# Fitting a minibinder to a Saprolegnia bZIP protein

The surface this binder covers is a patchwork of helices, loops and the exposed face of a β-sheet, with hydrophobic spots lying between charged side chains. It belongs to a bZIP transcription factor from Saprolegnia, and the binder is a 67-residue miniprotein with two helices.

Target sequence: MSIYEGQHKTHPRRLQQCRINQQKYRAQATAAMERLHNQVQSLLTETARLQGRLEWLHQAPTRGTVVARAFFAAFRHGLDGATAFVQTRMSPTLRFQGTGDLTAFVDHWRRYAQLEMTARAIEAVFLDETSGELLHCIGQLRLHLDAKSVQGIFPSLPLTSAAYTSLVTATLELPLVVRLIVHDDVVTAVDVDIGWASCVVRRLASAADAADVLLDVVRP

Starting binder: STRELMRRLRREFRRRLTRVIEAIRENADQLSEETLEALAEGIDEAFRAFGRLQFRLGRLADAEDAA

Structure prediction before any mutation:
Amino acid sequence: MSIYEGQHKTHPRRLQQCRINQQKYRAQATAAMERLHNQVQSLLTETARLQGRLEWLHQAPTRGTVVARAFFAAFRHGLDGATAFVQTRMSPTLRFQGTGDLTAFVDHWRRYAQLEMTARAIEAVFLDETSGELLHCIGQLRLHLDAKSVQGIFPSLPLTSAAYTSLVTATLELPLVVRLIVHDDVVTAVDVDIGWASCVVRRLASAADAADVLLDVVRP
Amino acid sequence: STRELMRRLRREFRRRLTRVIEAIRENADQLSEETLEALAEGIDEAFRAFGRLQFRLGRLADAEDAA
């Protein structure tokens, strides 16, 4: 997946070389977005196939879906009230976002002030006896931002910017996807995808301001 | 190893997506509202697709660790 087109030919002239490099950078960014878009389409197609199979089975609730519903009940408002679930239903070796751990997961929620997380669809896919079930949860994240949360979520955003001013009093409705692995009634992996870009672009007055905000979402 | 692959892919994904967002910033005056919204939707989809890929690779990495 690490595809980078190296430059095979160079000219010695500095001004022409600078312009060629800038054009190459923009072309590489566009190409990278297209490649990622193709991966998105492939994975969406696979997800649609799995959803169709589940709908055909008219699936009864599984043990994994019970745990997933309990997850959303426990974390409805972030960490407040979630201690028991963390202690009894989350693995000490939890994988968060692929490379993080349980501490990273807990720290993820500390950045938010007031929130409400809800699920509107929970779909279970049985993996195997050793891995358990994949729970694909589609829902919504409502965030009531304040100065603390904006500074925590967007640490590079200047306090004097128009974007900061717009966000510190905002209530955002964000698309949410949570993926869980549940094995023996214990969550062993969590992935949280929040649809920041569409919401930020719609709420902010300028593309430049939106880009500044989104750079923090991508970076750490 | 699969974990090493995951870390490299995450780093590369973040680098490439950062360049796309920087390109949006640099060309802000030339982007229509419709184009910007389409790019934003693509960014959200790219995050979701990468998250799914990362999740699948995480399962393979867990299997390798258990072996």

All structures and outcomes here are computed, and none has been checked by experiment. Each step edits the reference, meaning the best design so far, and is compared with it.

## 1. p.Leu17His/p.Asn27Pro

Suppose p.Leu17His/p.Asn27Pro goes into the binder's first helix. What happens? Predicted binding becomes far weaker, and the starting design remains the reference.

Leu17 originally rests on the target's Val218, while Asn27 has no consistent partner. The edited binder cannot be placed with confidence. Histidine may suit a hydrophobic contact poorly, and proline may disrupt the helix, but their effects cannot be separated.

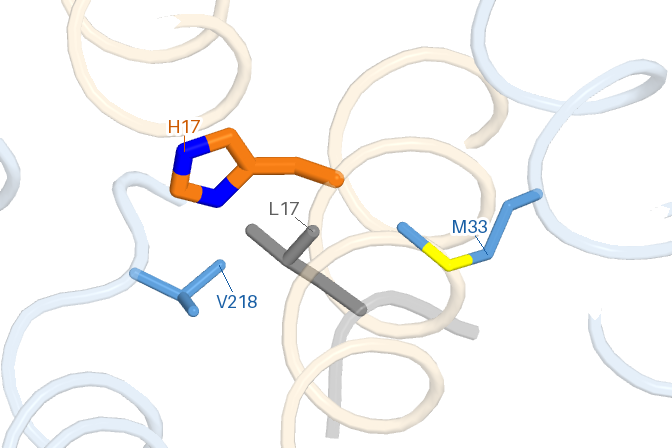
The p.Leu17His edit near target Met33 and Val218, with the old side chain gray, the new one orange and target residues blue. These views use one predicted model apiece and draw its polar contacts as dashes; a bond that most other predictions lack is treated as absent in the text.

## 2. p.Gln54Asn

Would skipping p.Gln54Asn, in the second helix, mean missing a better binder? No, predicted binding is about the same, so the reference stands.

Gln54 lies against the target's Gln97 and Gly98, hydrogen bonding to the Gln97 backbone. The shorter asparagine hardly reaches them. New contacts elsewhere, including binder Phe13 on target Leu43, may compensate.

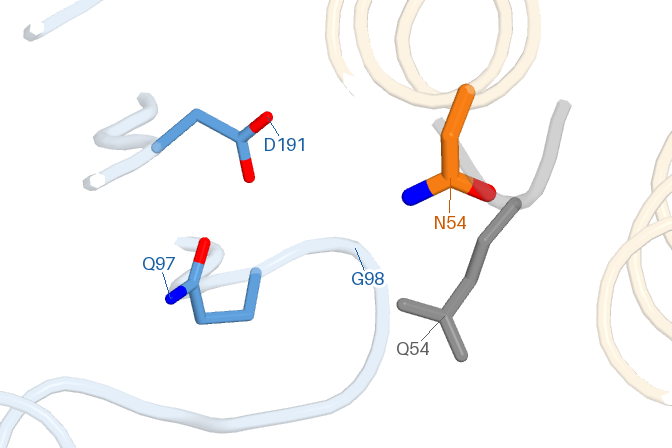
The p.Gln54Asn edit with target Gln97, Gly98 and Asp191.

## 3. p.Arg48Phe

Does p.Arg48Phe, midway along the second helix, improve binding? Yes, the prediction improves, and this becomes the reference.

Arginine packs only against the target's Asp193. Phenylalanine keeps that contact and spreads across Pro175, Val177, Ile194 and Gly195, a largely nonpolar patch that plausibly prefers a ring to a charge. The whole binder also shifts: its Gln30 meets target Tyr25, and its Phe47 leaves target Val217 and Val218.

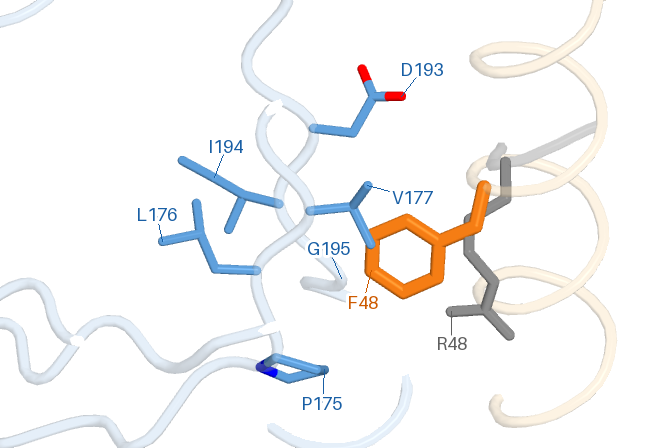
The p.Arg48Phe edit with target Pro175, Val177, Asp193, Ile194 and Gly195.

## 4. p.Gln30Arg

What if p.Gln30Arg is introduced at the end of the first helix? Binding probably changes little, and the edit is left behind.

Glutamine sits against the target's Tyr25, whereas arginine only grazes Arg26, a like-charged neighbor. The Tyr25 contact seems to contribute little.

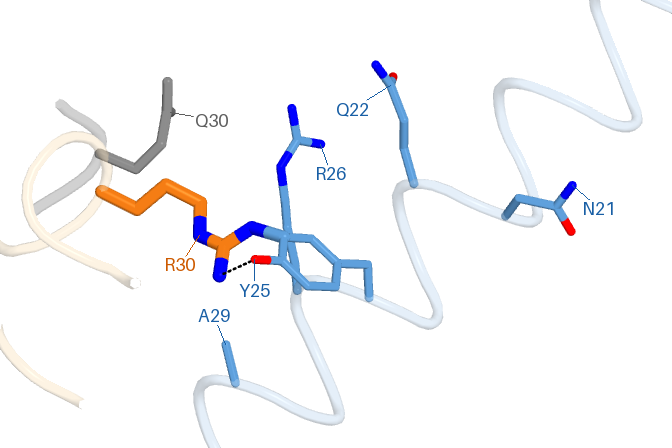
The p.Gln30Arg edit with target Tyr25 and Arg26.

## 5. p.Thr18Ile/p.Phe47Gln

Would passing over p.Thr18Ile/p.Phe47Gln, one edit in each helix, cost us a better binder? Yes, the pair is predicted to bind better, and both edits join the reference.

Thr18 only skims the target's Leu215, Val218 and Arg219, while isoleucine settles onto Leu215 and Val218, matching their hydrophobic character. At binder position 47, a ring pressed against the target's acidic Asp193 gives way to a polar side chain that just brushes it. Either change could help, and neither can take the credit alone.

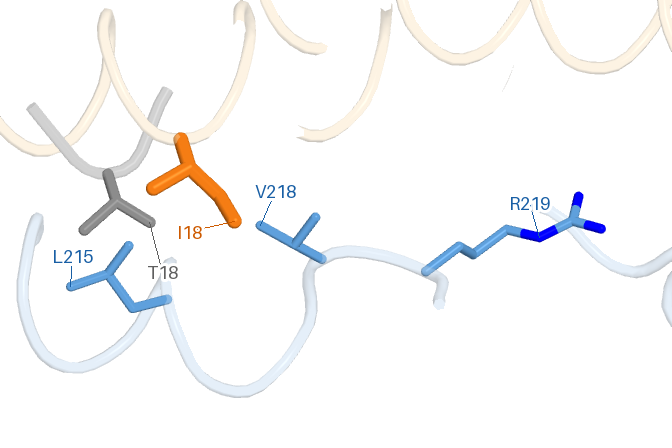
The p.Thr18Ile edit with target Leu215, Val218 and Arg219.

## 6. p.Arg59Ala

Is binding improved by p.Arg59Ala, late in the second helix? Yes, the predicted gain is large, and the edit is carried forward in a new reference.

Arginine lies against the target's Phe126, Ser131 and Ile181, while alanine makes only glancing contact with Leu127 and Ile181. Elsewhere, binder Gln47 gains a hydrogen bond to target Asp193. Removing a bulky charge from partly hydrophobic surroundings may let the helix seat better, though the contacts alone do not explain so large a gain.

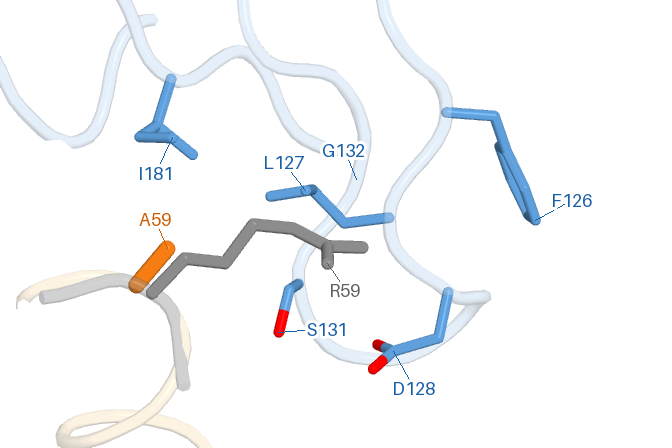
The p.Arg59Ala edit with target Phe126, Leu127, Ser131 and Ile181.

## 7. p.Glu45Ser

Suppose the second helix takes p.Glu45Ser. How does binding respond? It is expected to stay about level, so the reference is unchanged.

Both side chains sit at the fringe of the target's Leu44, which may be why size and charge matter little. Binder Arg14 loses its hydrogen bond to the target's Val218 backbone at no evident cost.

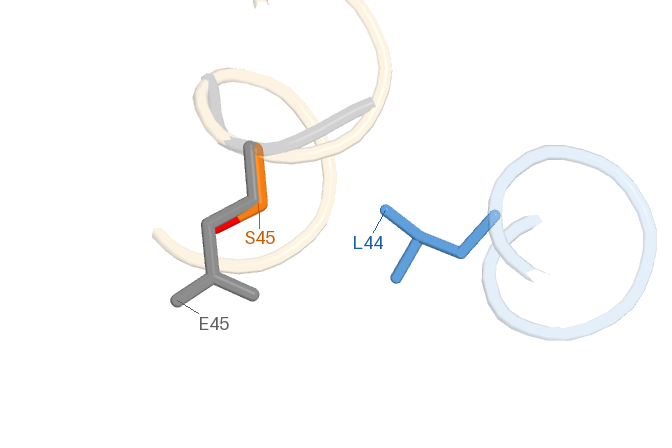
The p.Glu45Ser edit with target Leu44.

## 8. p.Leu57Tyr

Would leaving out p.Leu57Tyr, also in the second helix, mean missing an improvement? No, predicted binding declines, and Leu57 stays.

Leucine scarcely meets the target's Leu54, while the larger tyrosine packs against it, so added contact is no guarantee of a gain. Binder Arg14 again loses its bond to target Val218, but that was tolerated in step 7. The contacts leave this decline unexplained.

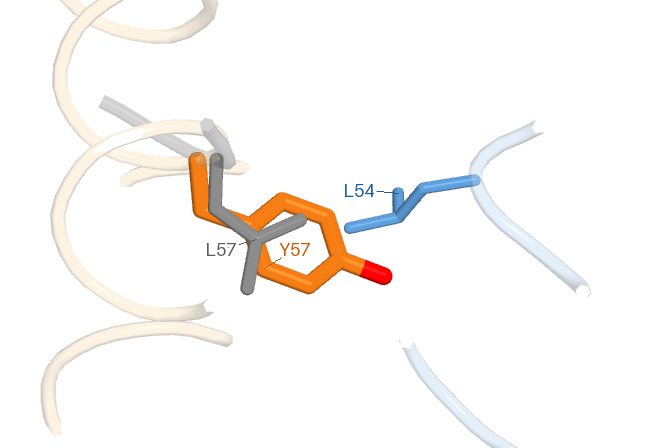
The p.Leu57Tyr edit with target Leu54.

## 9. p.Gln47Pro

Does p.Gln47Pro, in the middle of the second helix, help? No, it makes modelled binding worse and is discarded.

In the reference, Gln47 hydrogen bonds to the target's Asp193 and to the backbone of Ile194. Proline loses both, making a backbone hydrogen bond to Arg179 instead. It also lacks the amide hydrogen a helix relies on, so lost bonds and helix strain may both contribute.

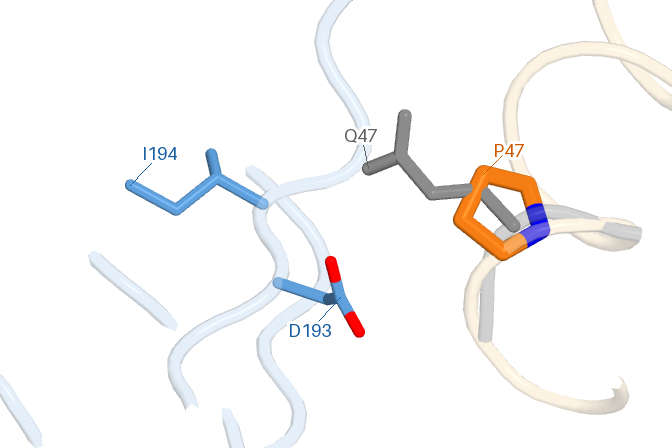
The p.Gln47Pro edit with target Asp193 and Ile194.

## 10. p.Leu53Ala

What happens if p.Leu53Ala trims a side chain on the second helix? Probably very little changes in binding, and the reference holds.

Leucine covers the target's Thr47 and Leu50, while alanine reaches only Leu50. The extra reach appears dispensable.

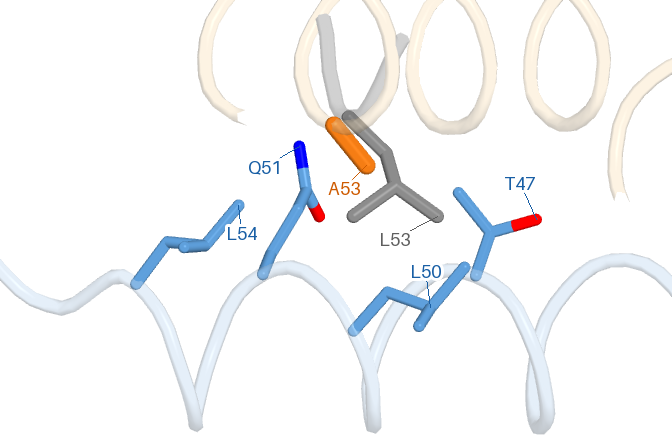
The p.Leu53Ala edit with target Thr47 and Leu50.

## 11. p.Gly51Asp

Would dropping p.Gly51Asp, another second-helix edit, forfeit a better binder? No, computed binding is much the same, and Gly51 remains.

Glycine has only marginal contact with the target's Arg179, Asp191 and Asp193. Aspartate forms a salt bridge with Arg219 but also presses against the negative Asp193. Attraction and repulsion may roughly cancel.

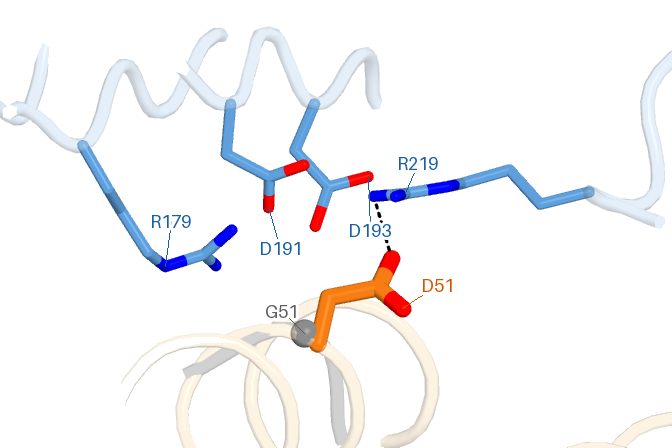
The p.Gly51Asp edit with target Arg179, Asp191, Asp193 and Arg219.

## 12. p.Arg10Gln/p.Ile21Val

Does p.Arg10Gln/p.Ile21Val, a pair in the first helix, strengthen binding? No, it is predicted to weaken it, and neither edit is kept.

Gln10 retains arginine's contact with the target's Pro220 and adds a hydrogen bond to its backbone. Val21, like isoleucine, touches target Ala211, Leu214 and Leu215. However, binder Arg14 loses its packing on target Val218 and its bonds to the Val218 and Arg219 backbone. The smaller valine may fill its site less well, but either edit could be responsible.

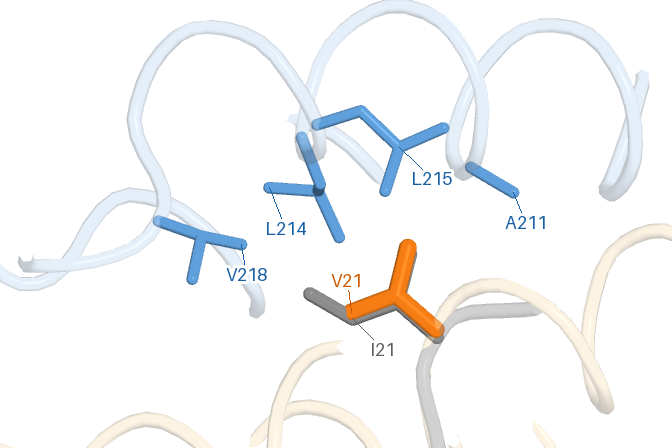
The p.Ile21Val edit with target Ala211, Leu214 and Leu215.

## 13. p.Leu39Ile

Suppose p.Leu39Ile is made early in the second helix. What follows? Predicted binding hardly moves, so the reference keeps leucine.

Both isomers rest on the target's Leu36 and His37, suggesting that this spot accepts either branching pattern. Binder Ile24 picks up contacts with target Ala207 and Ala211, without clear benefit.

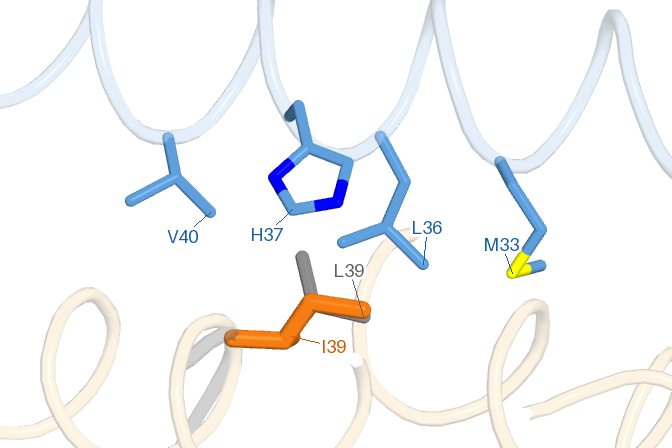
The p.Leu39Ile edit with target Leu36 and His37.

## 14. p.Phe55Thr

Would setting aside p.Phe55Thr, in the second helix, mean overlooking a better binder? No, modelled binding falls, and Phe55 stays.

The ring spans the target's sheet, touching Leu134, Arg179, Leu180, Ile181, Ala189 and Asp191. Threonine hydrogen bonds to Arg179 and Asp191 but no longer packs on Leu180, Ala189 or Asp191. Those polar bonds apparently cannot replace broad aromatic coverage.

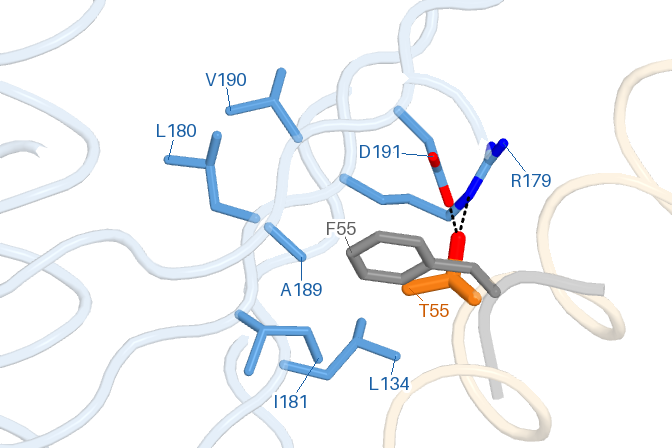
The p.Phe55Thr edit with target Leu134, Arg179, Leu180, Ile181, Ala189 and Asp191.

## 15. p.Ile21Asn

Does p.Ile21Asn, in the first helix, improve binding? No, the prediction is worse, and the reference is retained.

Isoleucine nestles among the target's Ala211, Leu214 and Leu215, while polar asparagine keeps only Ala211. Binder Arg14 also loses its hold on target Val218 and Arg219, as in step 12. Both results fit a site that prefers a full-sized hydrophobic side chain.

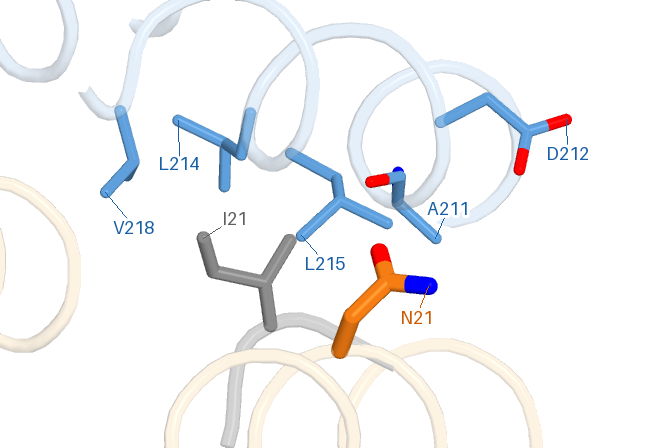
The p.Ile21Asn edit with target Ala211, Leu214 and Leu215.

## What this target wants

The best design comes from step 6. It carries p.Thr18Ile/p.Phe47Gln/p.Arg48Phe/p.Arg59Ala and is predicted to bind far better than the starting design, with a confidently modelled interface.

Final binder: STRELMRRLRREFRRRLIRVIEAIRENADQLSEETLEALAEGIDEAQFAFGRLQFRLGALADAEDAA

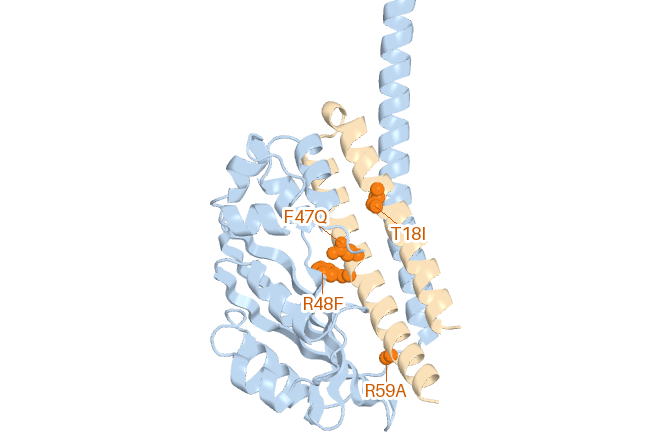
The final complex, with the target pale blue, the binder pale orange and the side chains that differ from the start shown as orange spheres.

On the binder's second helix, the predictions favor phenylalanine at 48, over the target's Pro175 and Val177, and at 55, over its sheet around Leu134 and Ile181. They prefer a small alanine to arginine at 59, and glutamine to proline at 47, where it can hydrogen bond to target Asp193.

On the first helix, they favor isoleucine at 21, with hydrophobic Leu17 and Ile18 alongside, covering the target's stretch from Ala211 to Val218. The evidence for 17 and 18 comes only from paired edits.

Several polar contacts are present from start to finish, though never tested directly. Binder Asp44 hydrogen bonds to target Trp196, Ala197 and Ser198, binder Arg25 pairs with target Asp212, and binder Asp62 pairs with target Arg95.

Binder positions 30, 39, 45, 51, 53 and 54 tolerate the substitutions tried. The predictions argue against proline within the helices, tyrosine at 57, and trading the hydrophobic side chains at 21 and 55 for small polar ones, even when that adds hydrogen bonds.